Tuning a nanobody against a Microviridae nonstructural protein

Target sequence: MKLYAIKDKAMGFNSPFGANNNYHAQRMTADSMRDEKSLLSTHPEDYDLYELGEYDTDTGTIKPEVKFMNNLSDFKA

Starting nanobody: QVQLVESGGGLAQAGGSLRLSCAASGRGFSRYYMAWFRQPPGKEREFVAAGDWSDGLLYYADSVKGRFTISRDNAKNTVYLQMNSLKPEDTAVYYCAASRVFLPGRIGLYKYWGQGTQVTVSS

This is the structural model for those sequences.
Amino acid sequence: MKLYAIKDKAMGFNSPFGANNNYHAQRMTADSMRDEKSLLSTHPEDYDLYELGEYDTDTGTIKPEVKFMNNLSDFKA
Amino acid sequence: QVQLVESGGGLAQAGGSLRLSCAASGRGFSRYYMAWFRQPPGKEREFVAAGDWSDGLLYYADSVKGRFTISRDNAKNTVYLQMNSLKPEDTAVYYCAASRVFLPGRIGLYKYWGQGTQVTVSS
């Protein structure tokens, strides 16, 4: 399982979430933007999606690997 | 800026095969997810196939599953659509498209489009 987080460029990283792959993480990110009045939707340029690393569900260990994926403006039509 | 050029369209008979190619150029091509769409005569553009080869995920429209195969050659910056067992309803202009986000079928997220290649399947 991989860990991800949305980073507010001014405030830092939000709580991490798990997804099996980049498709699932990007779908979850798009779903969180459904509220057209939310800051994620109205100011998507202020937010980035990052991969944070791998979480081993058998051992509970985390291998950190912080990697930029998308600015949230990429999710706007 | 990414530029996309489709080729390989033409006339085929029902039951026949065609292979479409989409050559991509421009900076940052490796950061884009590629897809095929098509526009049948008098209809809206519809999703055909998309892939994320880094995760091994391939998605197909139900109408083409088992008949069409999407593939990629990274060395040539080219995506292919192998079209087998063609049917008259596969007649359409086929478009290659690119997005920064892998959400197959969300047409509004595809910012770069080729000019299209005509595929005509006779009965």

The target was a nonstructural protein from an unclassified member of the Microviridae, possibly just one domain of it. The site took in a helix carrying Asn22, Tyr23, Gln26, Arg27 and Ala30, the loop residue Asn21 just before it, and a C-terminal stretch from Phe68 to Ala77, with Lys2 and Tyr4 on a nearby strand. The nanobody's CDR2 loop sat by target residues 21 to 23, while its CDR3 loop lay across the helix and the C-terminal stretch.

All structures and binding changes here were predicted by a computational model, and none was measured. Residues are numbered sequentially along each chain, without an antibody numbering scheme. Each variant was built on and compared with the best design so far, called the reference.

The first variant was Tyr59→Val in CDR2, where the tyrosine rested against the target's Tyr23. Computed binding stayed about level. The valine made no lasting contact with the target, and the nanobody's Val101 lost its packing against target Gln26. In this design, the meeting of the two tyrosines apparently contributed little.

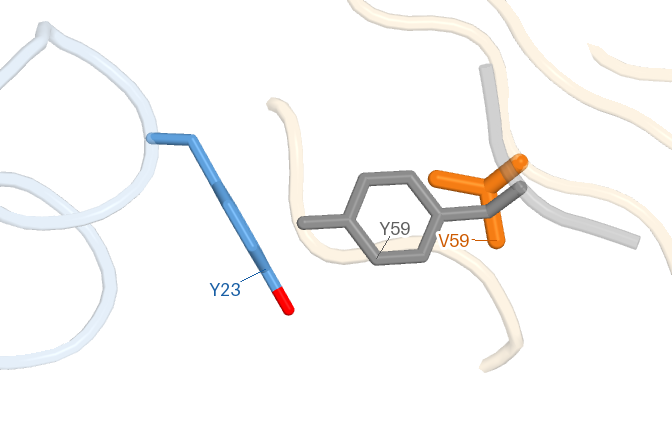
Tyr59→Val beside target Tyr23, with the old side chain in gray, the new one in orange and target residues in blue. Each close-up shows one of several predicted models, with close polar atoms joined by dashes; the text follows the consensus of the predictions, so the two can differ.

Arg106→Glu reversed the charge of a CDR3 residue that only grazed the target's Ala30. The swap was predicted to be tolerated, with no real gain. The glutamate formed a salt bridge with target Arg27, and the nanobody's Asp55 picked up packing against target Asn22. An exposed salt bridge often gains little more than it costs to pull the charges away from water, which may be why the reference did not change.

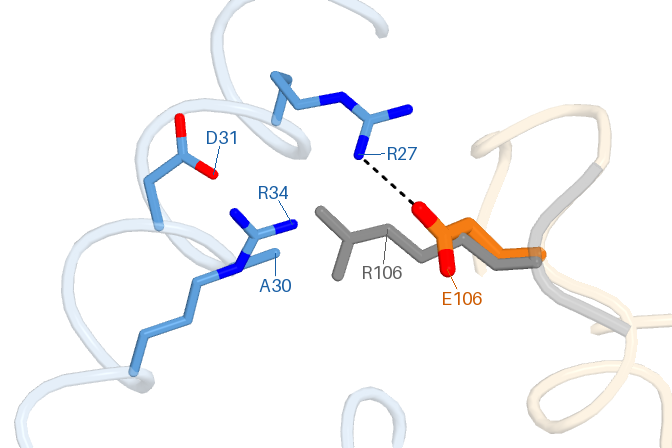
Arg106→Glu with target Arg27, Ala30, Asp31 and Arg34.

Leu57→Phe/Val101→Tyr put aromatic rings in both loops. Leu57 had lain against the target's Asn21 and Tyr23, and Val101 had sat among its Gln26, Asp74 and Phe75. Computed binding went down sharply, and the model could not place the nanobody reliably. Crowding is a plausible cause, since a tyrosine needs far more room than a valine, but the blame could belong to either mutation or both.

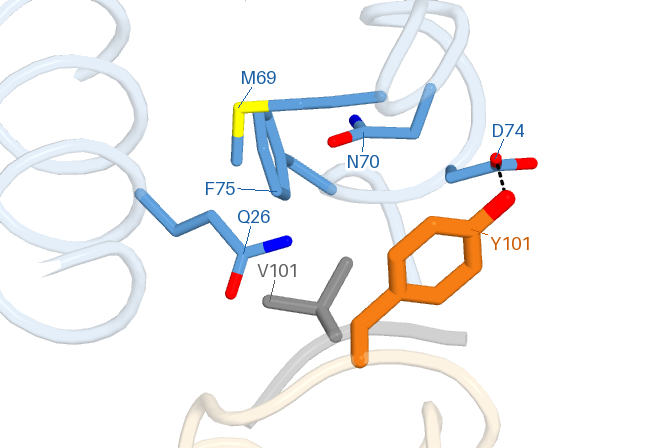
Val101→Tyr with target Gln26, Met69, Asn70, Asp74 and Phe75.

In CDR1, Gly28→Thr added a side chain at a position with no regular contact with the target. Predicted binding was essentially unchanged. The threonine did not engage the target either, so this position probably lay too far from the site to matter much.

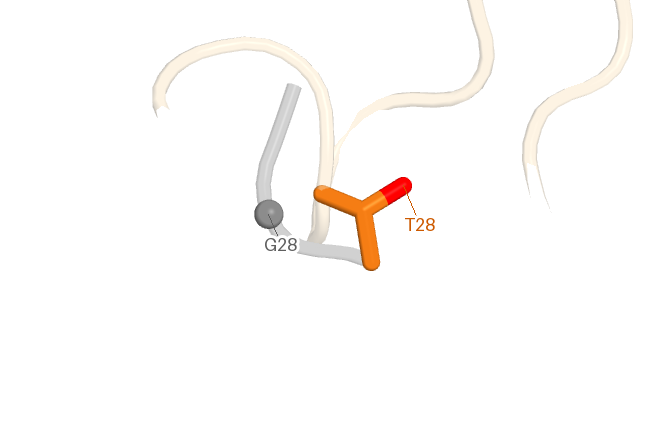
Gly28→Thr, with no target residue near enough to be drawn.

Also in CDR1, Tyr33→Ile replaced a ring that just brushed the target's Asn22 and Gln26. This was predicted to impair binding, and no dependable bound arrangement emerged. Such light contacts do not explain the loss. The tyrosine may have supported the neighboring binding loops, a job that a shorter, branched side chain might do poorly.

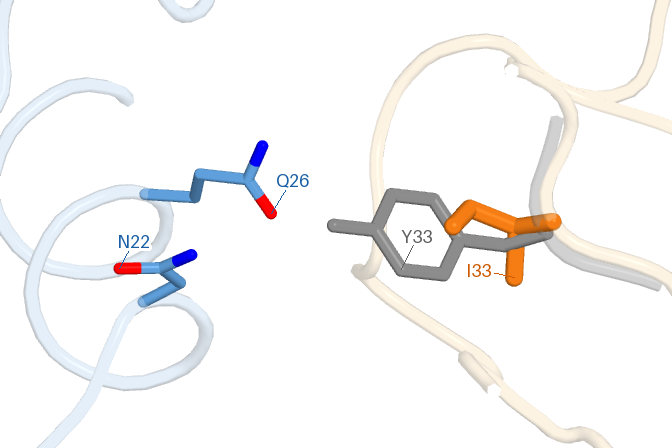
Tyr33→Ile with target Asn22 and Gln26.

The variant Asp55→His/Leu109→Phe changed both ends of the interface. Asp55 had packed against the target's Asn21 and hydrogen-bonded to the backbone of its Asn22, while Leu109 had leaned on its Phe75. The pair was predicted to be very damaging, leaving the position of the nanobody uncertain. Losing the carboxylate could have undone the backbone bond, or the phenylalanine could have fitted badly against the target's ring. The two effects could not be separated.

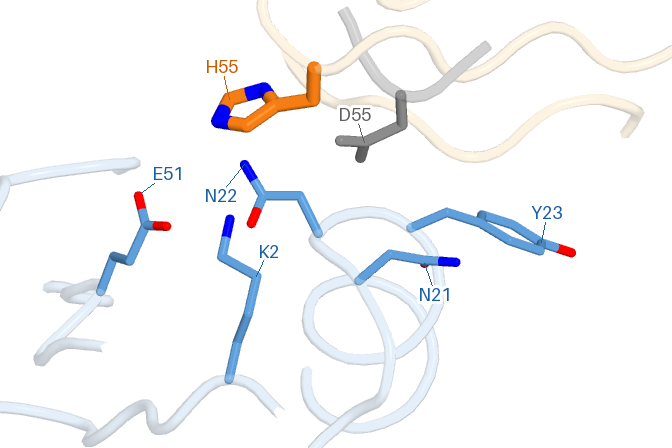
Asp55→His with target Lys2, Asn21, Asn22, Tyr23 and Glu51.

Leu103→Val shortened a CDR3 side chain that touched the target's Tyr23, Arg27 and Phe75. Computed binding went down, and the model did not settle on a convincing complex. Leucine had spanned the helix and the C-terminal stretch. Valine is just as nonpolar in character but branches closer to the backbone, so it probably lacked the reach to fill the same space.

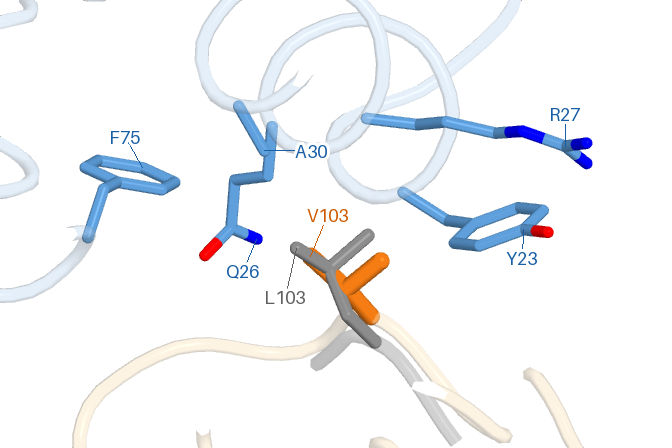
Leu103→Val with target Tyr23, Gln26, Arg27, Ala30 and Phe75.

One position along, Phe102→Ile removed a ring that lay against the target's Tyr23, in a residue whose backbone hydrogen-bonded to target Gln26. The mutation was predicted to improve binding, and this variant became the reference. Isoleucine kept both interactions, and the visible changes came elsewhere. The nanobody's Asp52, Ser54 and Asp55 all gained hydrogen bonds to target Asn22, although its Leu103 let go of target Phe75. The smaller side chain may have allowed CDR2 to settle more closely around the start of the helix.

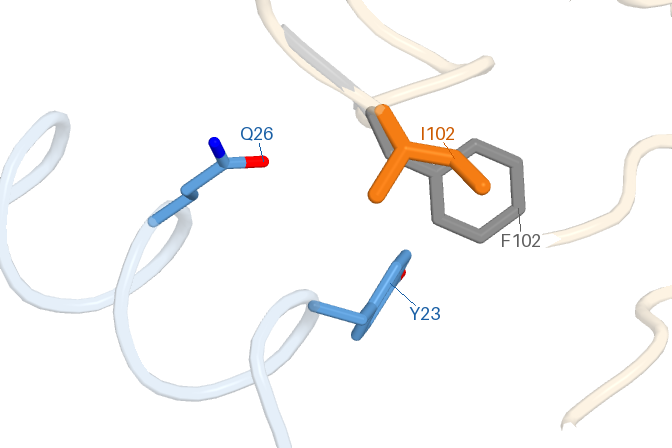
Phe102→Ile with target Tyr23 and Gln26.

With Ile102 in place, the next variant was Asp55→Tyr/Leu103→Met. Asp55 now formed a salt bridge with the target's Lys2 and bonded to both the backbone and side chain of its Asn22. Leu103 lay along target Tyr23, Gln26 and Arg27. Computed binding fell steeply, and the model offered no trustworthy placement. Tyrosine cannot stand in for a negative charge beside lysine, and flexible methionine may have filled the leucine's space less well, though neither was tested alone.

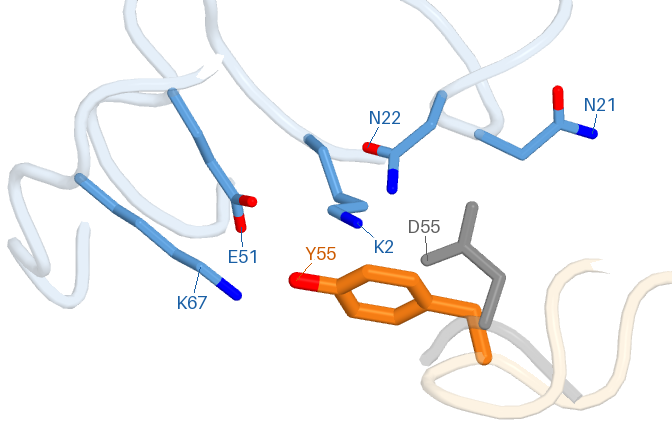
Asp55→Tyr laid onto the earlier design's pose, with target Lys2, Asn21, Asn22, Glu51 and Lys67.

Ile102→Trp put the largest side chain where isoleucine met the target's Tyr23 and bonded through its backbone to target Gln26. The prediction was for impaired binding. Tryptophan preserved those local contacts, and the nanobody's Leu57 came to rest on target Tyr23. However, its Asp52 and Ser54 lost their hydrogen bonds to target Asn22, and its Asp55 lost the salt bridge to target Lys2. Both phenylalanine and tryptophan thus fared worse than isoleucine, suggesting that a ring here kept CDR2 from its best polar contacts.

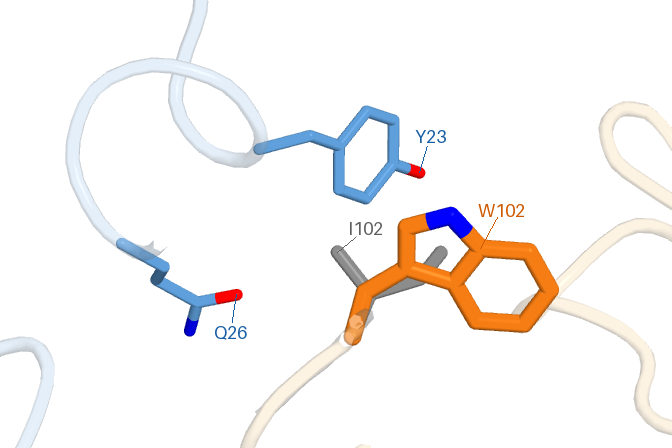
Ile102→Trp with target Tyr23 and Gln26.

Near the end of CDR3, Lys111→Arg exchanged one positive residue for another. The lysine had donated a hydrogen bond to the backbone of the target's Lys76. Computed binding hardly moved, and the reference kept its lysine. Arginine made the same bond, so either side chain seemed able to serve as the donor.

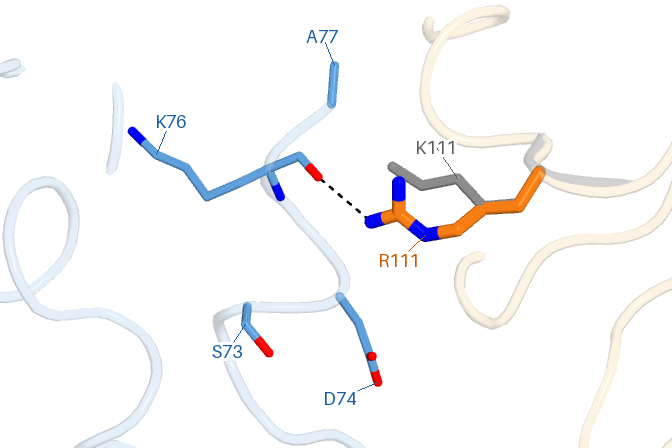
Lys111→Arg with target Ser73, Asp74, Lys76 and Ala77.

Val101→Ile added a single carbon to the residue nestled among the target's Gln26, Asp74 and Phe75. Small as it was, the change was predicted to be damaging. Isoleucine kept these neighbors and also reached target Asn70, but the nanobody's Lys111 lost its bond to the backbone of target Lys76. The space may already have been full, so that extra bulk nudged CDR3 away from the target's C-terminal end.

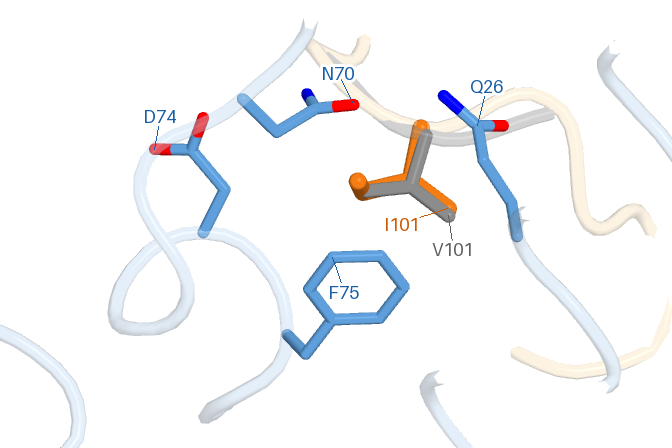
Val101→Ile with target Gln26, Asn70, Asp74 and Phe75.

Tyr59→Val then came up again, this time on the Ile102 reference, where the tyrosine still packed against the target's Tyr23. Here computed binding went down. The valine only skimmed that ring. The nanobody's Leu57 and Leu103 gained packing on target Tyr23 and Phe75 respectively, but its Ser54 and Lys111 lost their hydrogen bonds to target Asn22 and Lys76. Tyr59 may have helped hold the arrangement that came with Ile102, which would explain why the same mutation had made little difference before.

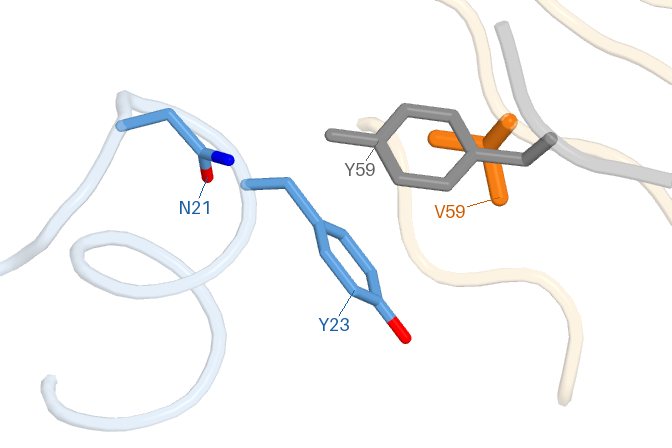
Tyr59→Val with target Asn21 and Tyr23.

Tyr33→Gln/Leu57→Ser made two positions smaller and more polar. Tyr33 had been in faint contact with the target's Asn22 and Gln26, and Leu57 had packed on its Asn21. A large drop in binding was predicted, with no well-defined complex. This agreed with the earlier hint that the ring at position 33 had a supporting role, but the loss of the leucine's packing could have contributed as well.

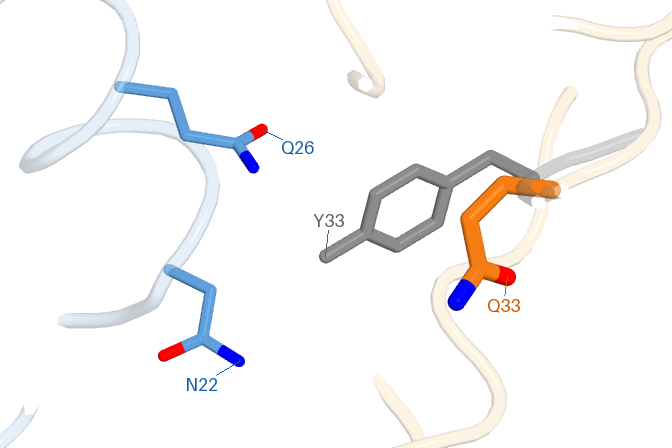
Tyr33→Gln with target Asn22 and Gln26.

Asp55→Glu lengthened the acidic residue that paired with the target's Lys2 and both packed against and bonded to its Asn22. This was predicted to be advantageous, and the glutamate was carried forward alongside Ile102. It retained the salt bridge and the bonds to target Asn22 while adding packing against target Asn21, although the nanobody's Ser54 gave up its bond to Asn22. The extra methylene probably let the carboxylate reach its partners comfortably as the rest of the side chain lay against the target.

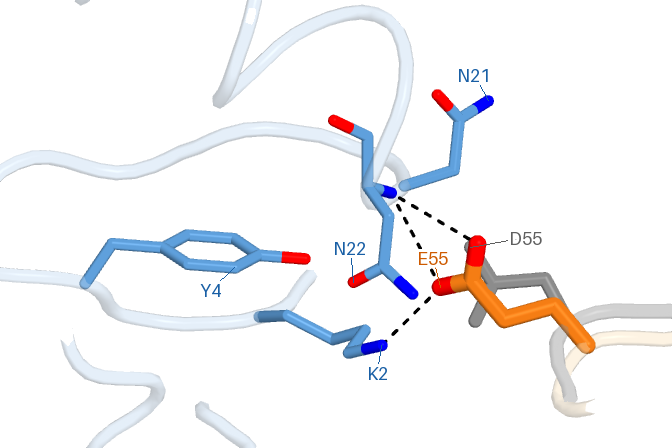
Asp55→Glu with target Lys2, Tyr4, Asn21 and Asn22.

Leu103→Ser/Leu109→Thr replaced two CDR3 leucines with small hydroxyl-bearing residues. The first had covered the target's Tyr23, Gln26 and Arg27, and the second its Phe75, Lys76 and Ala77. Computed binding dropped a long way, and the model could no longer say with confidence where the nanobody sat. The likely cause was the loss of nonpolar surface over the two target rings, though each mutation's share was unknown.

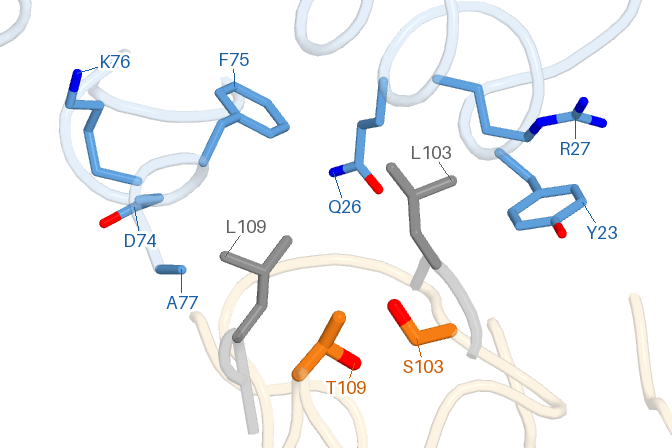
Leu103→Ser/Leu109→Thr with target Tyr23, Gln26, Arg27, Asp74, Phe75, Lys76 and Ala77.

Gly108→Asp/Lys111→Arg altered the part of CDR3 facing the target's C-terminal end. Gly108 had scarcely reached target Ala77, and Lys111 had bonded to the backbone of target Lys76. Computed binding went up, and both mutations entered the reference. The aspartate packed against target Ala77, and the arginine now bonded to the backbone of target Ser73 as well as Lys76, something its broad guanidinium group is well shaped to do. Arginine alone had made no difference on an earlier reference, so the gain may have come from the aspartate, from the pair, or from the new background.

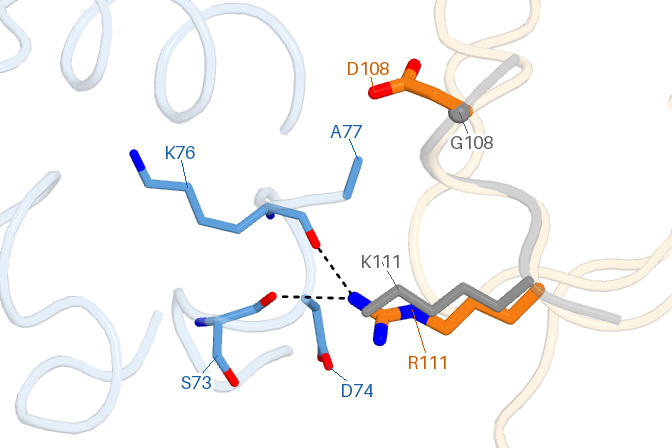
Gly108→Asp/Lys111→Arg with target Ser73, Asp74, Lys76 and Ala77.

That variant was the best overall, carrying Asp55→Glu/Phe102→Ile/Gly108→Asp/Lys111→Arg. It was predicted to bind far better than the starting nanobody, though the model was only moderately confident of its interface.

Final nanobody: QVQLVESGGGLAQAGGSLRLSCAASGRGFSRYYMAWFRQPPGKEREFVAAGDWSEGLLYYADSVKGRFTISRDNAKNTVYLQMNSLKPEDTAVYYCAASRVILPGRIDLYRYWGQGTQVTVSS

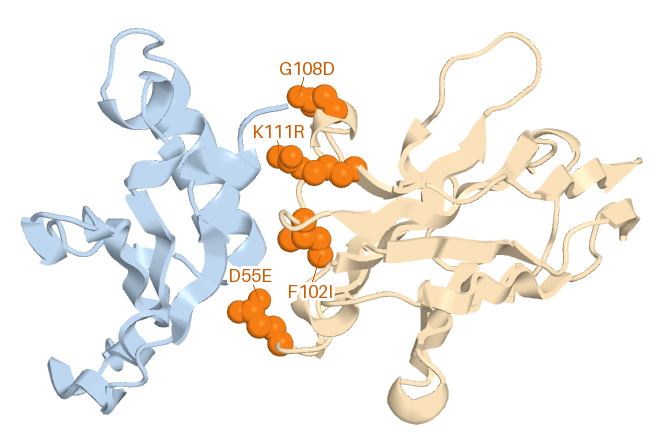
The final complex, with the target in pale blue, the nanobody in pale orange and side chains that differ from the start as orange spheres.

Against this target, the predictions favored a closely fitted nonpolar center with polar contacts on either side. In the center, that meant the nanobody's Val101 beside target Asp74 and Phe75, a ring-free Ile102 on target Tyr23, and a full-length Leu103 along the helix. Pro104 and Tyr59 also covered target Tyr23, and Leu109 covered target Phe75, though neither Pro104 nor Leu109 was changed on its own.

On one side, the model preferred glutamate at position 55, reaching the target's Lys2 and Asn22, with the nanobody's Asp52 also bonding to that asparagine. On the other, Arg100, which was never varied, paired with target Asp74, and the favored combination of Asp108 and Arg111 engaged the target's last few residues. The predictions argued against extra bulk at 101, aromatic rings at 102, a shorter side chain at 103, and giving up Tyr33 or, once Ile102 was present, Tyr59. Rings at 55 appeared only in paired mutations, but both pairs were predicted to bind much worse. A new contact was not enough by itself, and the changes the model favored were those that also left most of the surrounding hydrogen bonds intact.